Mutating a minibinder against a Streptomyces WXG100 protein

The target was a WXG100 family type VII secretion target from Streptomyces: MTITKIGDVTNHRALLQALNTIRAEVEARQEDVDNLAAWSGEMAERMRRIAEELKALNVDNYTVGNITMLGDLIDGQKTAADAYKNATDISVNQAESAARTAHRNHGRIQDAVDDADVPMATNTFYSAE

The starting design was a minibinder of 63 residues: MSLRRKLEILIRILKAARSSDSGPNPAFLRAMRALIEDFADDAEAVIARRGDRRRRRRRRRRR

In silico complex, binder last:
């Protein structure tokens, strides 16, 4: 078999490696985002407690209000992290589906090369199970 | 640096970071979390010191 067959296998392997690298990077970023969301929730609660205790000690309303605002900004960070996590879950599922499709198509291409005849119907009919 | 000043700086930085479309890099996020934790520690220390003073005044007056 010639350079064309070797090049096809190399391109398929490179695609699978790239998809796996993307999946691993997304999964690592999901862990970091989960840690950020957890930290943000805990820190926002901590800021609310600090504001209440300083108010009970008669600290001025401007300072107490600014601490409450800091807590709200940190809560917004948690909301953004949760939204990012939901979006990346969709992207991971799409990458896994693409990898399965690429693997299935690689097997069909290999069969066609081995037989000398290219089966016309195999790449137009796809069973969903 | 005073507690109020640290708080004003933190709010300004967080509002600026929120309006940026460029994704925050990990070093910036790590530094911001450390600054927020430092502020929280300072504020809790103030609460503890003022709380101790109030408890000691109440005990003296009761005696």
């Amino acid at each position: 078999m010639t350079i064309t067959k070797i090049g096809d296998v190399t391109n398929h392997r490179a695609l699978l490696q790239a998809l796996n690298t993307i999946r691993a990077e997304v999964e690592a970023r999901q862990e970091d985002v989960d840690n950020l969301a957890a930290w943000s929730g805990e820190m926002a609660e901590r800021m609310r407690r600090i504001a209440e205790e300083l108010k009970a000690l008669n600290v001025d309303n401007y300072t107490v209000g600014n601490i409450t605002m800091l807590g709200d900004l940190i809560d917004g960070q948690k909301t953004a992290a949760d939204a990012y996590k939901n979006a990346t879950d969709i992207s991971v599922n799409q990458a896994e589906s693409a990898a399965r499709t690429a693997h299935r198509n690689h097997g069909r291409i290999q069969d066609a090369v081995d037989d000398a005849d290219v089966p016309m119907a195999t790449n137009t009919f796809y069973s969903a199970e | 640096m005073s507690l109020r000043r640290k708080l004003e700086i933190l709010i300004r930085i967080l509002k600026a970071a929120r309006s940026s479309d460029s994704g925050p890099n990990p070093a910036f996020l790590r530094a911001m979390r450390a600054l927020i934790e430092d502020f929280a520690d300072d504020a809790e220390a103030v609460i503890a010191r003022r709380g101790d003073r109030r408890r000691r005044r109440r005990r003296r007056r009761r005696r």

The binder laid two helices across a helical, largely hydrophobic face of the target. Its first helix covered target residues N66, I67, M69, L70 and L73. Its second ran from target L36 and W39, past M43 and the positively charged R46, to I50, L54 and L57.

All structures and binding effects described here were computed, not measured, so read them as predictions. Each candidate was made from the best design so far, called the parent sequence, and every mutation was in the binder.

The first candidate carried E44→D, and predicted affinity was preserved. Aspartate is one carbon shorter than glutamate but has the same charge, and from this second-helix position it still formed a salt bridge with target R46 and touched target I50. A tie did not replace the parent sequence, so E44 stayed.

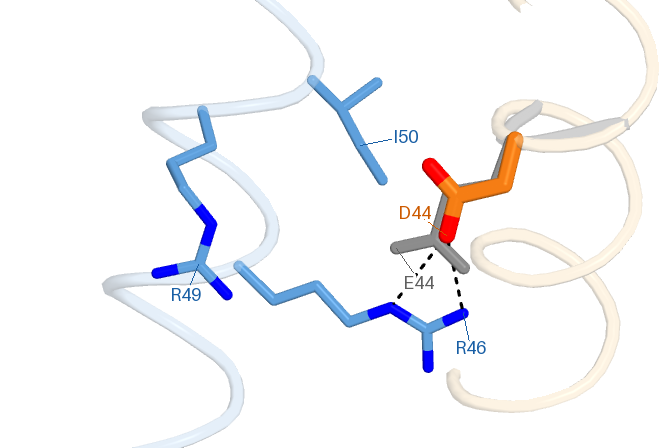
E44→D, with the old side chain in gray, the new one in orange, and target R46, R49 and I50 in blue. In every panel, a dashed line is a polar contact in that particular model; the text follows the consensus of the predictions, so the two can differ.

One turn along the helix, I47→V lowered predicted binding. Isoleucine had reached target I50, E53, L54 and L57, while valine kept only E53 and L54. New contacts appeared elsewhere, including a hydrogen bond from binder E8 to target Y62, but apparently could not make up for the thinner hydrophobic packing. I47 was retained.

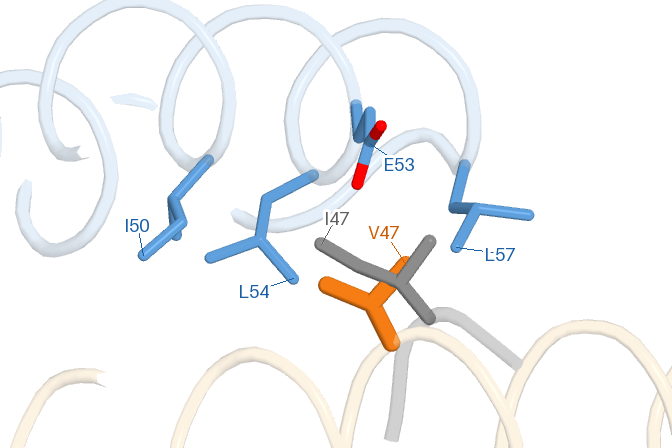
I47→V beside target I50, E53, L54 and L57.

Modeled binding strength for the A43→F variant seemed lower than for the parent sequence. This second-helix alanine had rested against target I50, and phenylalanine extended to target L54, T63 and I67 as well. The added contacts did not explain the loss, though the ring may have crowded a closely fitting spot. Alanine stayed.

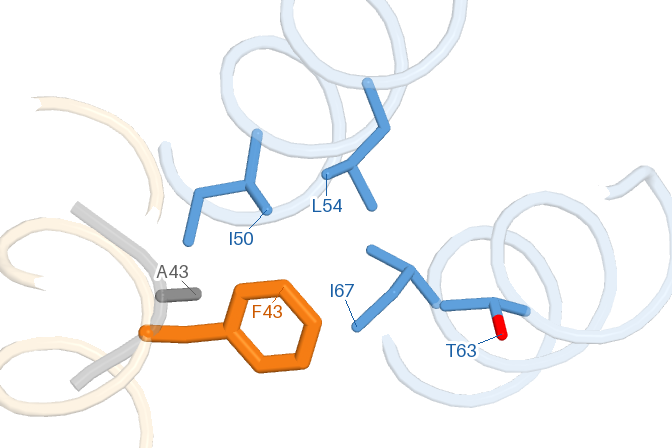
A43→F among target I50, L54, T63 and I67.

Against the parent sequence, the G23→P variant won on predicted affinity. Glycine, in the loop between the binder's helices, had made no lasting contact, whereas proline met target T122 as the binder shifted position. Proline also restricts the backbone, so a stiffer loop may have contributed. The mutation was carried forward.

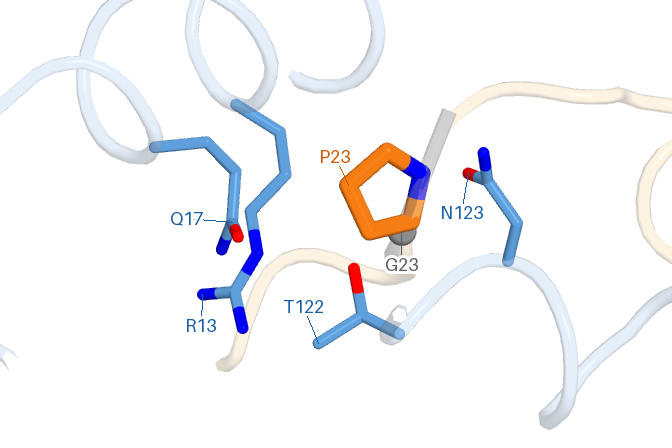
G23→P near target R13, Q17, T122 and N123, with the old binder overlaid on the new pose.

Where I13→V, R18→A and L29→Q were made together, computed affinity held. In the first helix, position 13 had no regular partner in either form, and alanine gave up R18's faint contact with target L73 and Y126. In the second, position 29 went from grazing target F125 and Y126 to grazing target L36 as the binder moved. These side chains seemed to have little at stake, and the set was not kept.

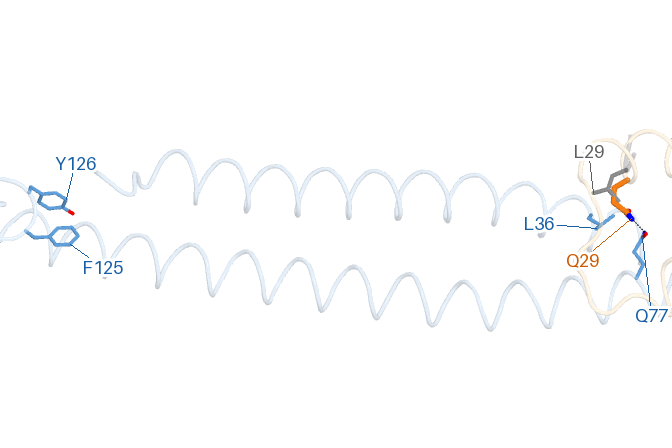
L29→Q with target L36, Q77, F125 and Y126.

Near the start of the first helix, L3→F kept predicted binding steady. Leucine had lacked a stable partner, while phenylalanine found target I67. The binder also resettled, bringing its L14 against target L70 and I74, but the extra packing brought no net benefit and L3 remained.

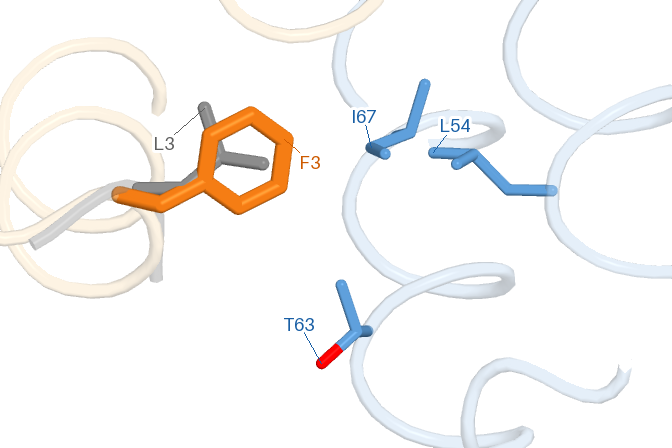
L3→F beside target L54, T63 and I67.

With R4→L, N25→S and I47→Q, modeled binding seemed weaker than for the parent sequence. First-helix position 4 traded a salt bridge with target D60 for contact with target T63, and loop position 25 stayed unengaged. In a shifted pose, binder Q47 hydrogen-bonded to the backbone of target I50 but no longer reached target L57. Either the lost charge pair or a polar group among hydrophobic neighbors could have been responsible. All three were dropped.

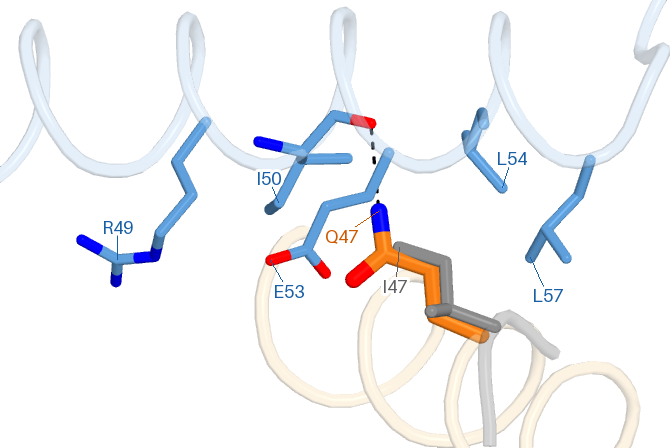
I47→Q with target R49, I50, E53, L54 and L57.

Against the parent sequence, the candidate with L10→F, A43→G and R50→L lost heavily on predicted affinity. First-helix position 10 still touched target L70, and second-helix position 50 still touched target L57. Glycine, however, gave up alanine's contact with target I50, and binder I47 came away from target L57. Glycine tends to destabilize helices, making it a plausible cause, but the bulkier F10 could also have hurt. The set was discarded.

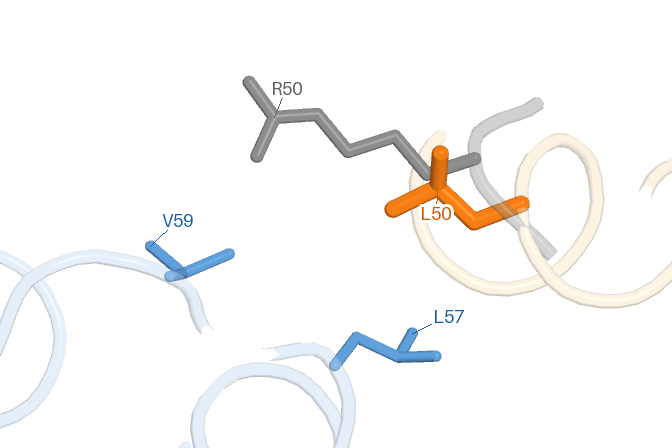
R50→L beside target L57 and V59.

Where E44→D was made again, now alongside P23, expected affinity was unchanged. The binder moved and its L29 met target L36, while aspartate reproduced glutamate's contacts with target R46 and I50. The parent sequence stood.

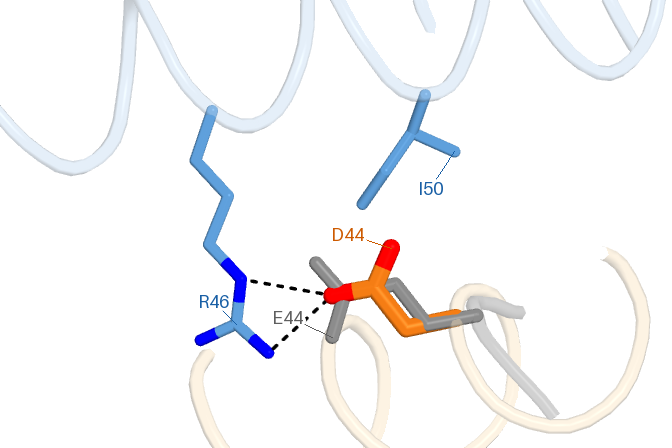
E44→D next to target R46 and I50.

Early in the second helix, F28→Y left predicted binding level. Neither ring made a consistent contact with the target, so the added hydroxyl probably had nothing to offer the interface. F28 was kept.

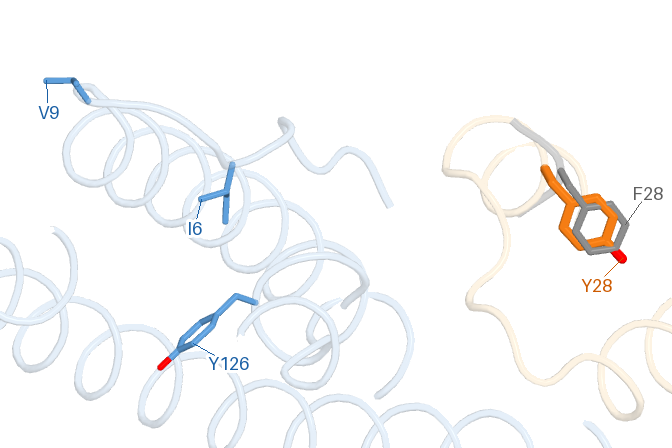
F28→Y with target I6, V9 and Y126.

Computed binding strength for the L10→A variant came out higher than for the parent sequence. Alanine still touched target L70, as leucine had, but the binder settled differently: its I11 gained target L70, its L29 gained target L36, and its M32 gained target W39. A smaller side chain may have let both helices seat more snugly. This candidate became the parent sequence.

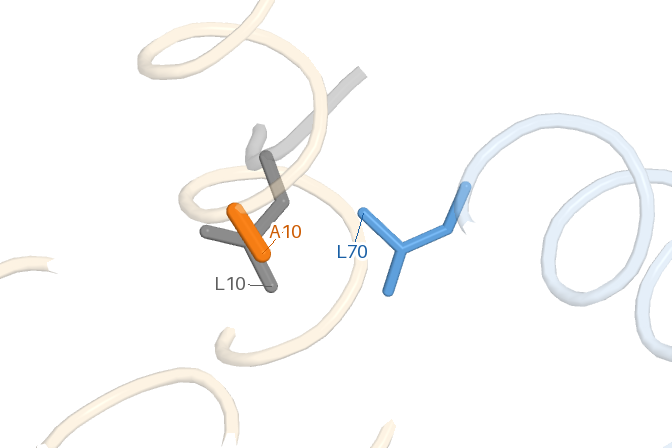
L10→A against target L70.

Against that parent sequence, the R33→Q variant tied on predicted affinity. Both second-helix side chains lay against target W39, suggesting that this contact did not need a positive charge. Binder A17 and R18 lost target Y126, and binder P24 lost target F125, at no evident cost. R33 stayed.

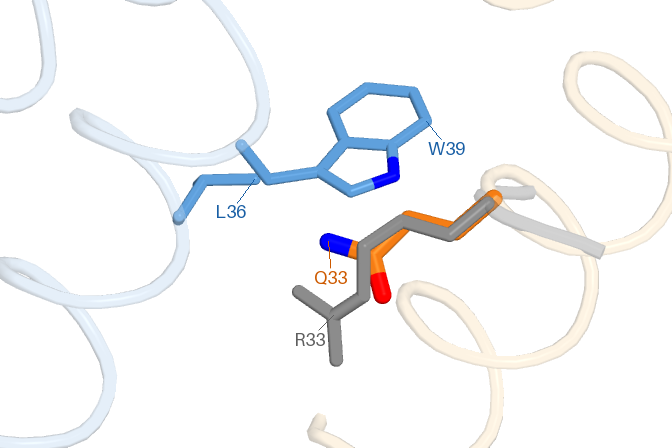
R33→Q beside target L36 and W39.

Where P26→K was made, at the start of the second helix, modeled affinity was preserved. Proline had only brushed target D32, and lysine formed a salt bridge with it. Meanwhile, binder A17 lost target Y126 and binder M32 lost target Q77. Those losses may have offset the bridge, or competition from water may have left it worth little. The mutation was not adopted.

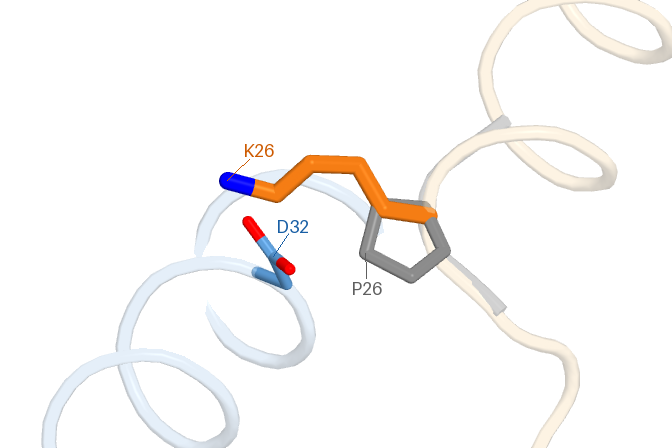
P26→K next to target D32.

Next, E44→A kept computed binding steady. Alanine lost both the salt bridge to target R46 and the packing against target I50, leaving just a glancing contact with R46. The bridge therefore seemed dispensable, perhaps because binder D41 could pair with the same arginine. The parent sequence kept its glutamate.

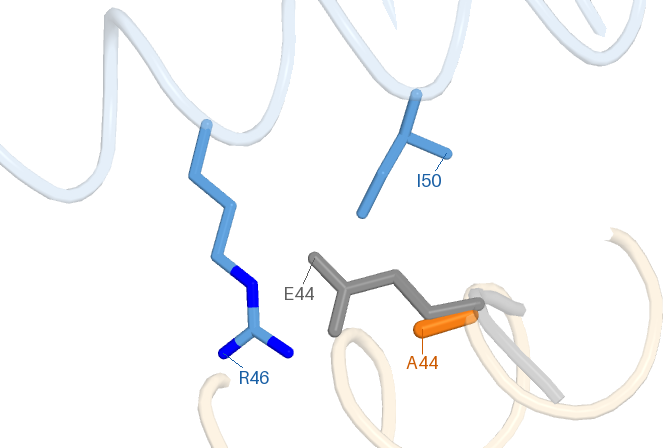
E44→A with target R46 and I50.

With R18→F, A40→V and A43→V, predicted binding strength fell far below that of the parent sequence. Position 18 left target Y126 for L73, G76 and Q77. In the second helix, V40 added target M43 and I50 to alanine's contact with R46, and V43 stayed on target I50. Yet binder A17, M32 and I36 lost target Y126, W39 and I74, respectively. The branched valines may have wedged the helix away, although no mutation was tested alone. None was kept.

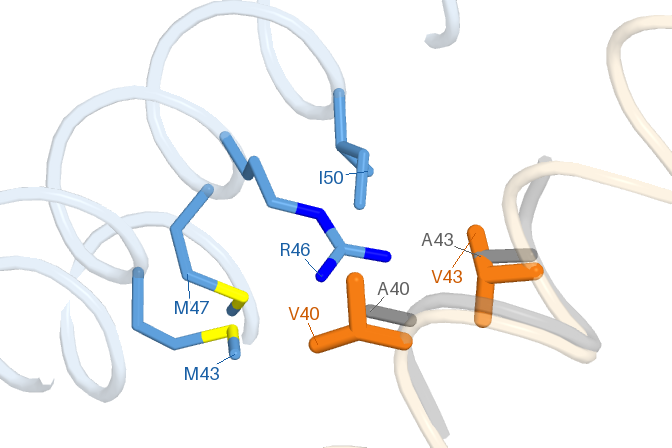
A40→V and A43→V among target M43, R46, M47 and I50.

Against the parent sequence, the candidate with P24→G, E37→D and R50→L won on modeled affinity. Loop position 24 exchanged contact with target F125 for a backbone hydrogen bond to target R29. In the second helix, D37 kept the hydrogen bond to target W39 without glutamate's packing, L50 offered target L57 a fully hydrophobic partner in place of arginine, and A40 gained target M43. The credit could not be divided among the mutations, and all three went forward.

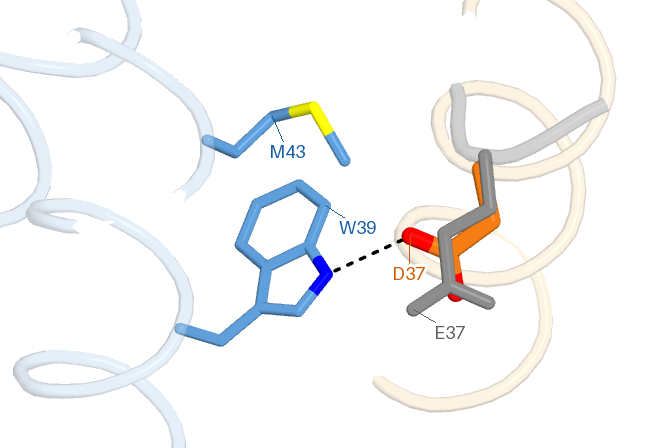
E37→D beside target W39 and M43.

Where L3→F, L14→S and R18→L were made in the first helix, expected affinity stayed about the same. F3 picked up target I67, and S14 kept target L73 but lost I74. L18 settled on target L73, G76 and Q77, where arginine had merely skimmed L73. Binder R4 gained a salt bridge to target D60, while binder M32 lost target W39. Gains and losses may have canceled, and the parent sequence stood.

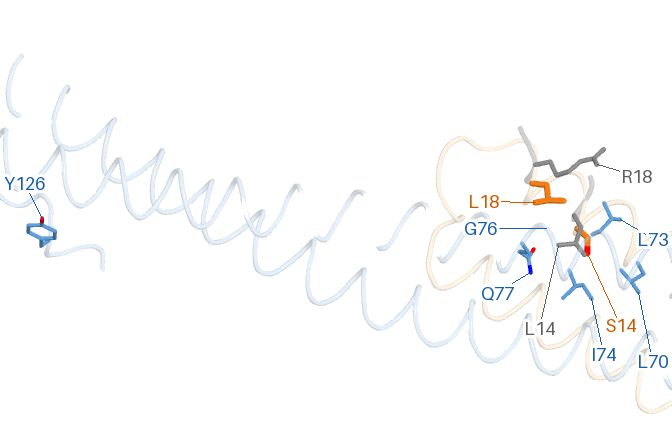
L14→S and R18→L with target L70, L73, I74, G76, Q77 and Y126.

In the middle of the second helix, I36→D lowered predicted binding sharply. Isoleucine had nestled among target W39, M43 and I74. With aspartate, the binder could not be placed reliably, so its new contacts were unknown. The likely problem was the cost of burying a charge in a hydrophobic pocket. I36 stayed.

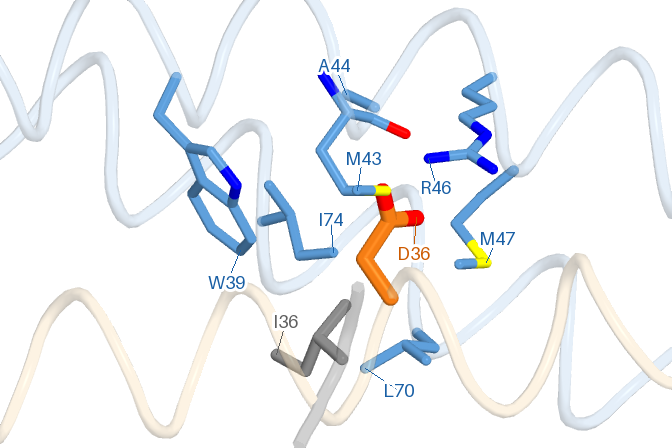
I36→D overlaid on the earlier design's pose, near target residues including W39, M43, M47 and I74.

Computed binding strength for E44→D, tried on this later parent sequence, again seemed level. Aspartate maintained the salt bridge to target R46 and the contact with target I50, and the mutation was left out.

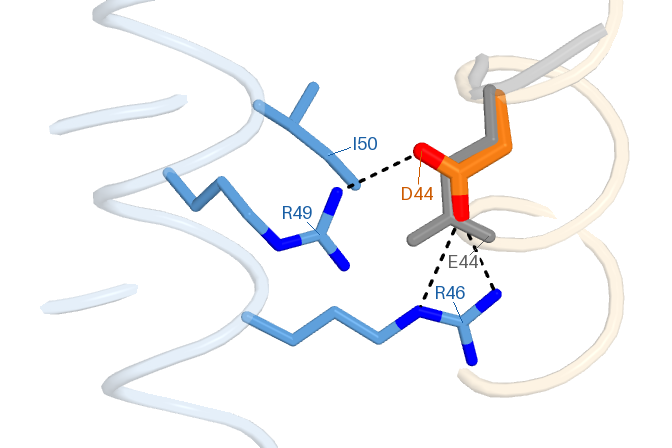
E44→D alongside target R46, R49 and I50.

The best design overall combined L10→A, G23→P, P24→G, E37→D and R50→L. It was predicted to bind far better than the starting design, and its interface was modeled with confidence.

Its sequence was: MSLRRKLEIAIRILKAARSSDSPGNPAFLRAMRALIDDFADDAEAVIARLGDRRRRRRRRRRR

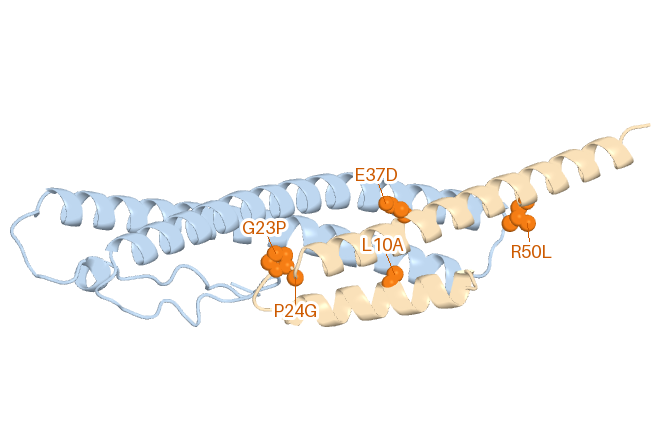
The whole final complex, with the target in pale blue, the binder in pale orange, and side chains that differ from the start as orange spheres.

For this target, the predictions favored a hydrophobic face spread over two helices. Binder L7, I11, L14 and F39 covered the target surface around I67, L70, L73 and I74, although L14 could be replaced when other hydrophobic contacts were added. The clearest needs were at binder I36, among target W39, M43 and I74, and binder I47, spanning target I50 to L57. Both appeared to call for a nonpolar side chain large enough to fill the space.

Between these larger residues, the predictions favored small ones. Alanine beat leucine at binder position 10, and every candidate that replaced A43 fared worse, though only phenylalanine was tested alone. A40 was changed only within a losing set. In the binder's loop, proline was favored at position 23, which ended up against target Y84, while G24, D37 and L50 were supported only as a group.

Polar positions looked more forgiving. Binder D37 hydrogen-bonded to target W39, and binder D41 and E44 paired with target R46, but removing the E44 bridge or adding one to target D32 made little predicted difference. The models favored a close fit over extra contacts, and argued against a charge at binder position 36, a shorter or possibly a polar residue at 47, and added bulk at 43.